Side-chain changes in a minibinder against a VapC family toxin

The target is a VapC family toxin from a type II toxin-antitoxin system of Cyanophyceae, or possibly one domain of that protein. The binder is an 89-residue miniprotein.

Target sequence: MKILLDTNVIVDVALERKPFFPDSDRVLSFVEQGQVEGYISGSTFSDLYYIIRRGKGRDSTLAFLRQLATFCQVATVDRAVISLALN

Starting binder sequence: MRLVYMKDDGYVSLFVLDVSEEEAREVNARVMENAIKDLGYQPAIIFAPSEEYGGEPGYEIKVLIKDDNEAEAMKQVFEKYFDIEIAEN

Predicted complex (target, then binder):
């Protein structure tokens, strides 16, 4: 199963945002464990960096995003995003 | 326009200096397009204003890399498609 990860889900985990953190953390754990294939839009990494660094600083943000990139695949914003909605 | 390459722990950067934001975003789009063409996949790319290169504001294209092999592959993309300067520490 392939999913496109929403920016809010990722930000909730990165910043441990309380109402949704447990559910968002569970989603990312399924992707990290290889139970689903997780995709992130190519333009989303810039948004994530900008949002998350305000909450946890530059170095912590880059470490988080580098780890995220090890188990998520990157999709282009245009045609690849539409293709990844299949399966 | 000046393009300056820098390798750091966990990513490589291309600093894009002496341009407008729109021009820097066009460079970023070219980086993405040529990386896909040569590497066969889209790398994780962060485009943001650079706060710290040379004391002047600019833009930074960070490419997250898993290891030195990916860093070298991305450096070769930069060298092939762009006229870059290599930053020295």
């Amino acid at each position: 199963m392939k999913i496109l990860l929403d920016t809010n889900v990722i930000v909730d985990v990165a910043l441990e945002r309380k109402p949704f953190f447990p559910d968002s953390d569970r989603v990312l754990s399924f992707v990290e464990q290889g139970q689903v294939e997780g995709y992130i839009s190519g333009s989303t990494f810039s948004d994530l960096y900008y949002i998350i660094r305000r909450g946890k600083g530059r170095d912590s943000t880059l470490a988080f995003l580098r780890q995220l990139a090890t188990f998520c695949q990157v999709a282009t914003v245009d045609r690849a995003v539409i293709s990844l909605a299949l399966n | 326009m000046r393009l300056v390459y820098m390798k750091d722990d966990g990513y490589v950067s291309l600093f894009v200096l002496d341009v407008s934001e729109e021009e820097a975003r066009e460079v970023n789009a070219r980086v993405m397009e040529n990386a896909i063409k040569d590497l066969g996949y889209q790398p994780a790319i962060i485009f943001a204003p650079s706060e710290e290169y040379g004391g002047e504001p600019g833009y930074e294209i960070k490419v997250l890399i898993k290891d030195d092999n990916e860093a070298e592959a991305m450096k070769q993309v930069f060298e092939k498609y762009f006229d870059i300067e290599i930053a020295e520490n």

The site on the target is mostly helical, comprising Gly42, Phe45, Ser46, Tyr49, Arg58, Leu62, Leu65, Arg66, Ala69 and Thr70, together with Val74 on a strand and Thr76 in a loop. All structures and binding effects described here are computed, not measured. The starting design serves as the first running best.

1. A44P is predicted to be tolerated, with no clear change. In a binder loop, Ala44 rests against target Phe45. Proline keeps that contact and also reaches target Val74, but the added packing brings no evident benefit, and the starting design remains the running best.

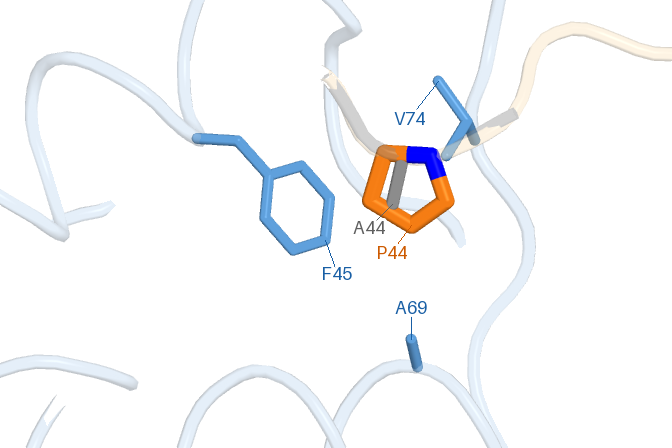
A44P beside target Phe45, Ala69 and Val74, with the old side chain in gray, the new one in orange and target residues in blue. In every panel, a dashed line is a polar contact in that particular model; some don't hold up in repeat predictions, and the text doesn't count them.

2. E51D is predicted to strengthen binding and is carried forward. Binder loop residue Glu51 forms a salt bridge with target Arg53, whereas the shorter aspartate has no lasting partner. Meanwhile, neighboring binder Glu52 comes to lie against target Arg58 and pairs with its charge. The benefit may therefore be indirect, arising from how the loop settles.

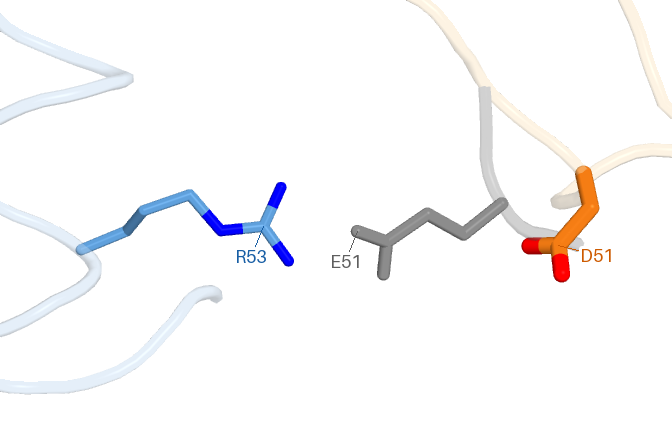
E51D with target Arg53.

3. I36F outperforms the running best in silico and is retained. On the binder's first helix, both the old and new side chains touch target Thr76, and after the mutation binder Met32 also meets target Gly42. The larger ring plausibly seats this helix more snugly against the target.

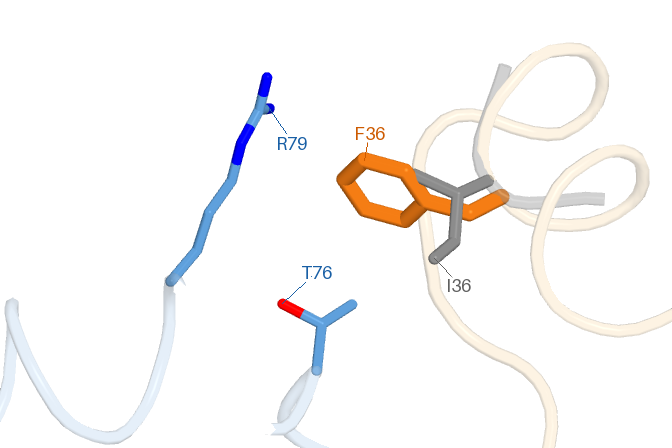
I36F near target Thr76 and Arg79.

4. K62I is computed to be favorable and joins E51D + I36F in the running best. Lys62, on the binder's fourth strand, contacts target Leu62 but holds a positive charge close to target Arg58. Isoleucine preserves the nonpolar contact and presumably relieves the repulsion. Binder Glu60 also takes over from Glu52 as that arginine's salt-bridge partner.

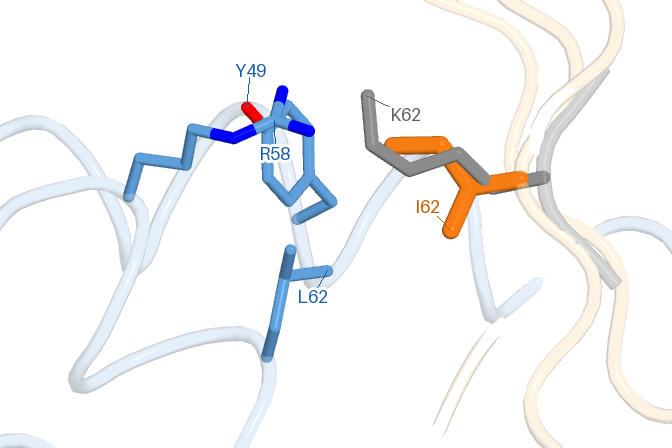
K62I among target Tyr49, Arg58 and Leu62.

5. Y11L is predicted to be severely damaging and is discarded. Tyr11, on the binder's second strand, hydrogen-bonds to target Arg58 and lies against target Leu62. Leucine instead meets target Arg66 as the binder shifts, and binder Met32 and Glu52 lose their packing. New polar links to target Arg66 and Arg79 do not compensate, suggesting that the aromatic ring helps hold the binder in place.

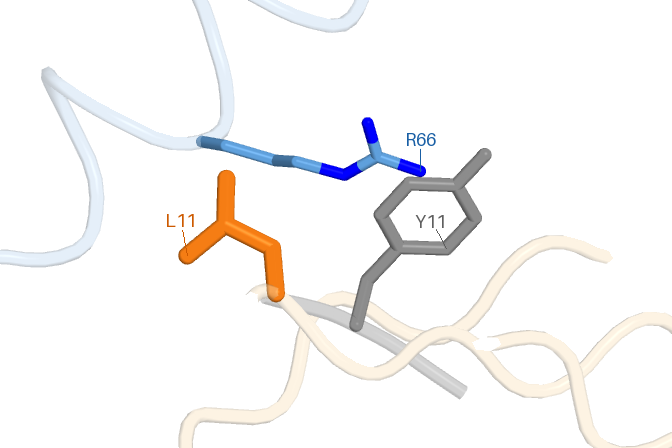
Y11L with target Arg66, the old binder superimposed on the new pose.

6. I62P underperforms in silico, so isoleucine stays. Proline still touches target Leu62, and binder Glu52 regains its salt bridge with target Arg58, so the contacts alone do not explain the decline. A likely cause lies in the backbone: proline lacks an amide hydrogen and fits poorly within a strand.

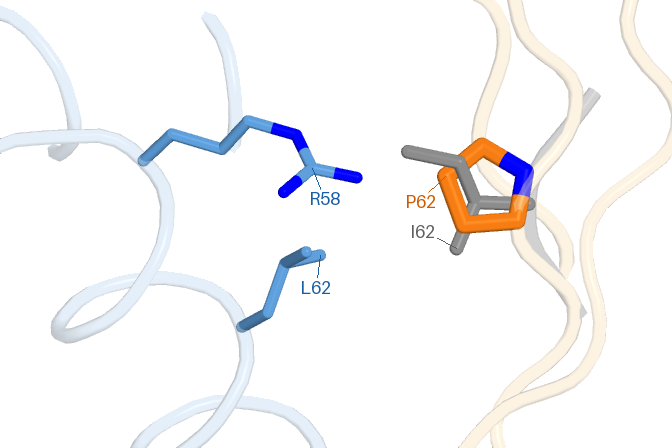
I62P beside target Arg58 and Leu62.

7. E52H is predicted to weaken binding greatly and is not kept. Binder loop residue Glu52 lies along target Arg58, but histidine finds no stable partner. The binder moves, making new contacts with target Tyr49, Ala69 and Thr70 while its Tyr11 and Met32 lose their former ones. The rigid, polar ring may be unable to settle against the arginine.

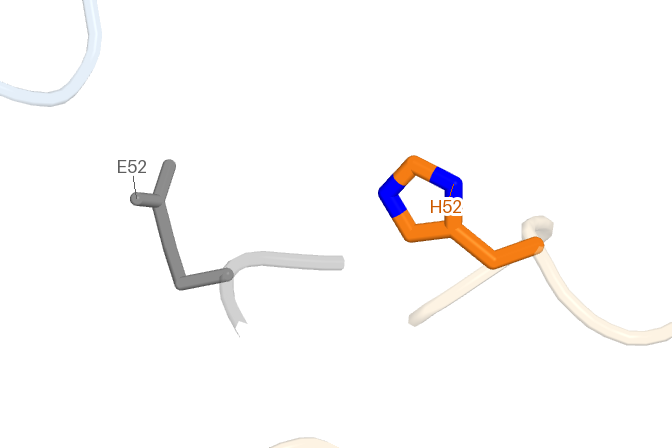
E52H, with the old binder superimposed on the new pose and no target residue near enough to draw.

8. E52L is computed to be neutral, and the running best keeps Glu52. Leucine rests against target Arg58 just as glutamate does. Read alongside the histidine result, this suggests that packing matters more than negative charge at this binder position, at least with binder Glu60 available to pair with the arginine.

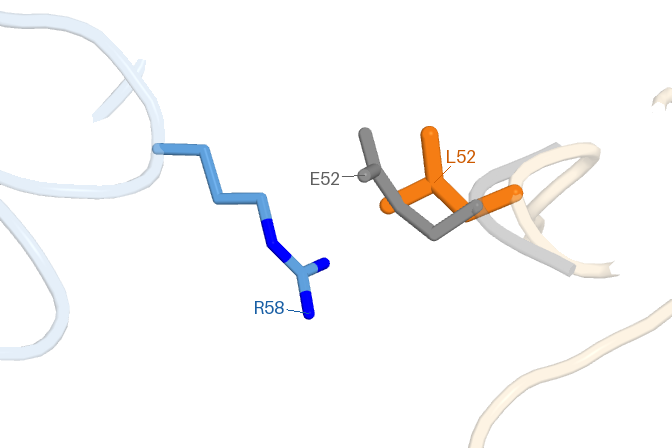
E52L with target Arg58.

9. K66I performs about as well as the running best in silico and is not adopted. This binder loop residue hydrogen-bonds to target Arg66 through its backbone, so the bond can survive a change of side chain. Isoleucine adds a contact with target Thr70, to no apparent advantage.

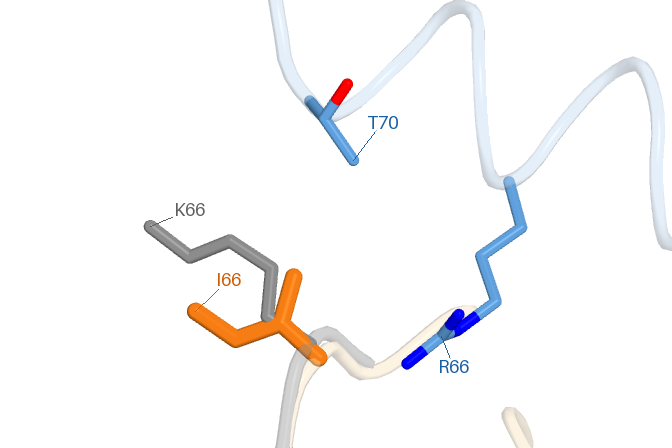
K66I near target Arg66 and Thr70.

10. M32R is predicted to be tolerated without gain, leaving methionine in place. On the binder's first helix, Met32 sits against target Gly42, whereas arginine donates a hydrogen bond to that residue's backbone. Glycine leaves its main chain accessible, and the polar interaction seems to be an even trade for the nonpolar one.

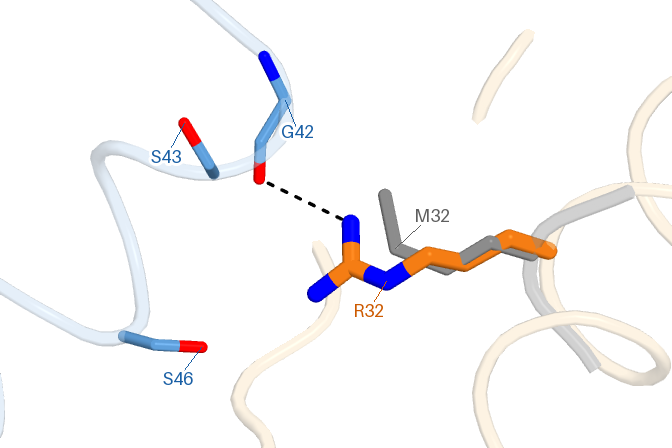
M32R with target Gly42, Ser43 and Ser46.

11. L64G is computed to be highly unfavorable and is rejected. From the binder's fourth strand, Leu64 nestles among target Phe45, Leu65 and Arg66. Glycine gives up this packing, the binder shifts, and its Met32 and Phe36 lose their contacts too, although its Asp8 gains a salt bridge with target Arg58. The leucine probably serves as a hydrophobic anchor, and glycine may also loosen the strand.

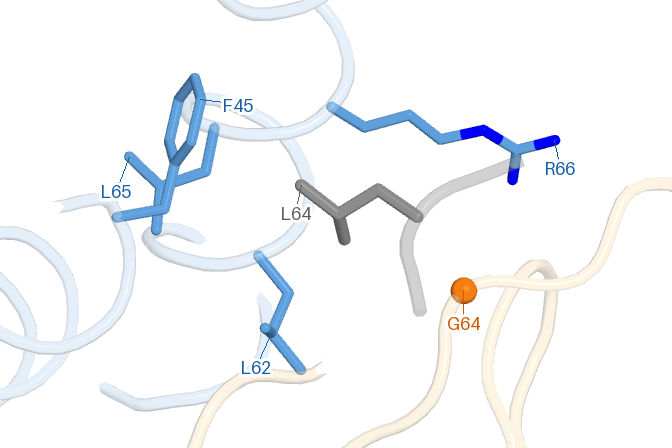
L64G among target Phe45, Leu62, Leu65 and Arg66.

12. Y11F leaves predicted binding essentially unchanged, and tyrosine is retained. Phenylalanine cannot hydrogen-bond to target Arg58, but its ring still covers target Leu62. Since leucine at this binder position fares so poorly in step 5, the aromatic ring appears to matter much more than the hydroxyl group.

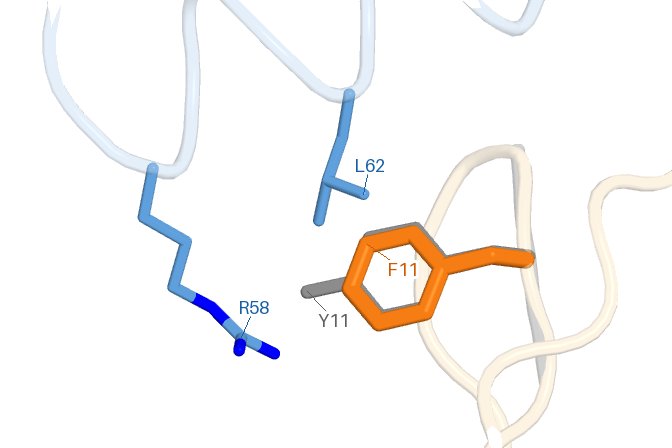
Y11F beside target Arg58 and Leu62.

13. F47H is predicted to be tolerated but does not displace the running best. On the binder's third strand, phenylalanine and histidine make the same backbone hydrogen bond to target Ser46. The interaction belongs to the main chain, which probably explains why exchanging the rings has so little effect.

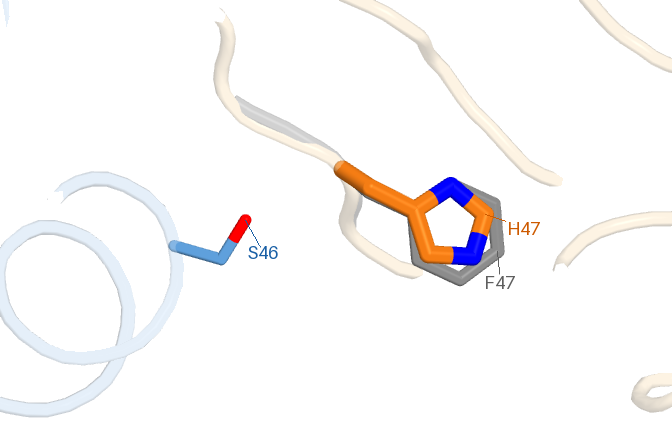
F47H with target Ser46.

14. S13D underperforms by a wide margin in silico and is dropped. Ser13, on the binder's second strand, only grazes target Arg58, while aspartate forms a salt bridge with target Arg66. Binder Tyr11 also moves to Arg66, abandoning target Arg58 and Leu62, and binder Glu52 loses its packing. The new charge pair seems to come at the expense of a more valuable arrangement.

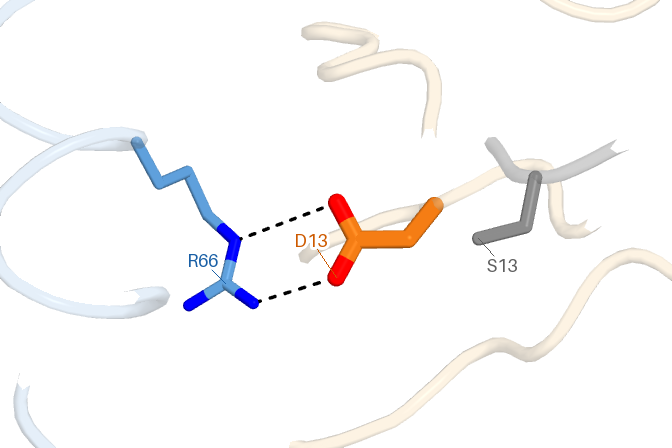
S13D with target Arg66, the old binder superimposed on the new pose.

15. I46T is predicted to weaken binding, so the running best stands. Ile46, on the binder's third strand, spans target Phe45 and Tyr49, but the smaller, more polar threonine reaches only the tyrosine. Hydrogen bonds around target Ser46 rearrange, and binder Lys66 loses its backbone bond to target Arg66. Poorer coverage of the aromatic patch is the likely cost.

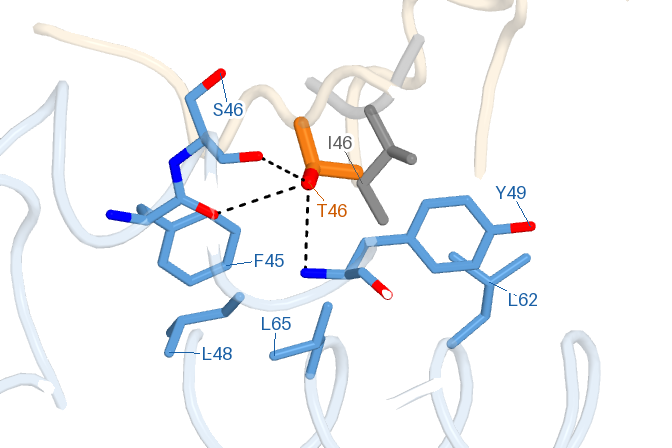
I46T among target Phe45, Ser46, Leu48, Tyr49, Leu62 and Leu65.

16. I45Y is computed to be unfavorable and is set aside. At this position on the binder's third strand, either residue merely brushes target Gly42, Phe45 and Ser46. Binder Ile46 gains a contact with target Ser46, but binder Met32 and Phe36 part from target Gly42 and Thr76. The bulky tyrosine may act indirectly by displacing the binder's first helix.

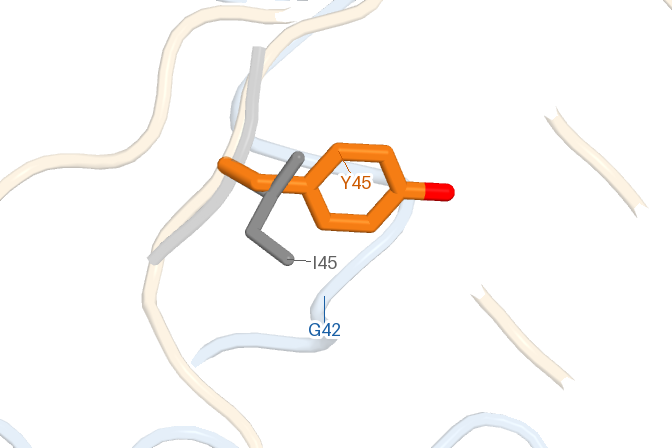
I45Y near target Gly42.

17. I62W is predicted to be strongly damaging and is not carried forward. Tryptophan keeps the contact with target Leu62 and adds one with target Tyr49, so the contacts offer no direct explanation. The large indole may simply be too bulky for a space that accommodates isoleucine.

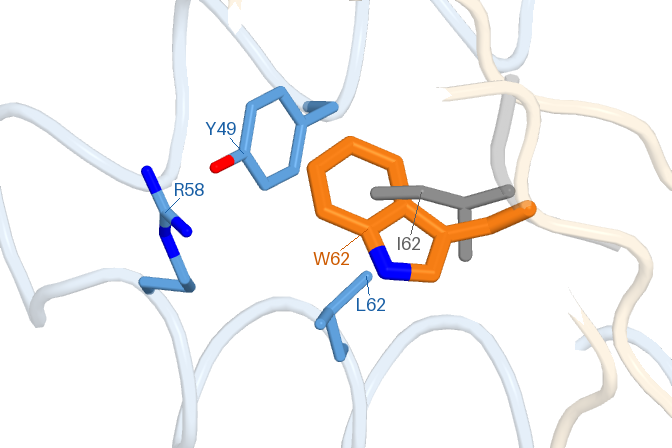
I62W among target Tyr49, Arg58 and Leu62.

The best design overall carries I36F + E51D + K62I. It far outperforms the starting design in silico, and its interface is predicted with confidence.

Final binder sequence: MRLVYMKDDGYVSLFVLDVSEEEAREVNARVMENAFKDLGYQPAIIFAPSDEYGGEPGYEIIVLIKDDNEAEAMKQVFEKYFDIEIAEN

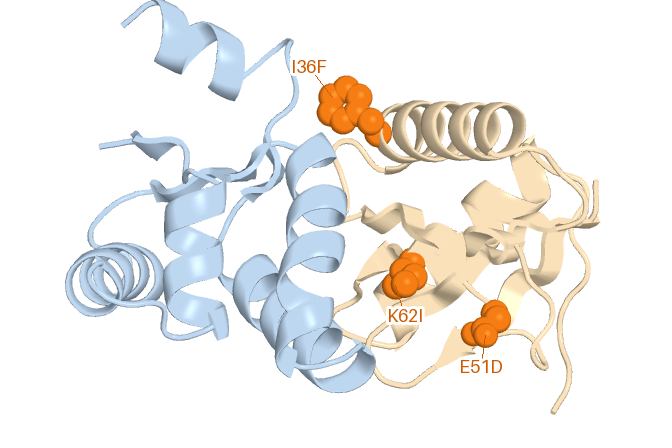
The whole final complex, with the target in pale blue, the binder in pale orange and the side chains of I36F + E51D + K62I as orange spheres.

Against this target, the predictions favor a binder whose strands lay well-fitted nonpolar side chains over target Phe45, Tyr49, Leu62 and Leu65. On the binder, that means leucine at 64, isoleucine at 46 and 62, and an aromatic ring at 11. Phe36 on the binder's first helix extends this surface to target Thr76. Around target Arg58, the preferred arrangement has binder Glu60 supplying a salt bridge, glutamate or leucine packing from position 52, and aspartate at 51. Binder positions 47 and 66, which bond through the backbone, accept the substitutions tried, as do 32 and 44.

The predictions disfavor lysine, proline or tryptophan at binder position 62, leucine at 11, aspartate at 13, tyrosine at 45, histidine at 52, and trimming of the hydrophobic side chains at 46 and 64. An added contact or salt bridge does not by itself improve predicted binding, especially when it draws the binder away from this central packing.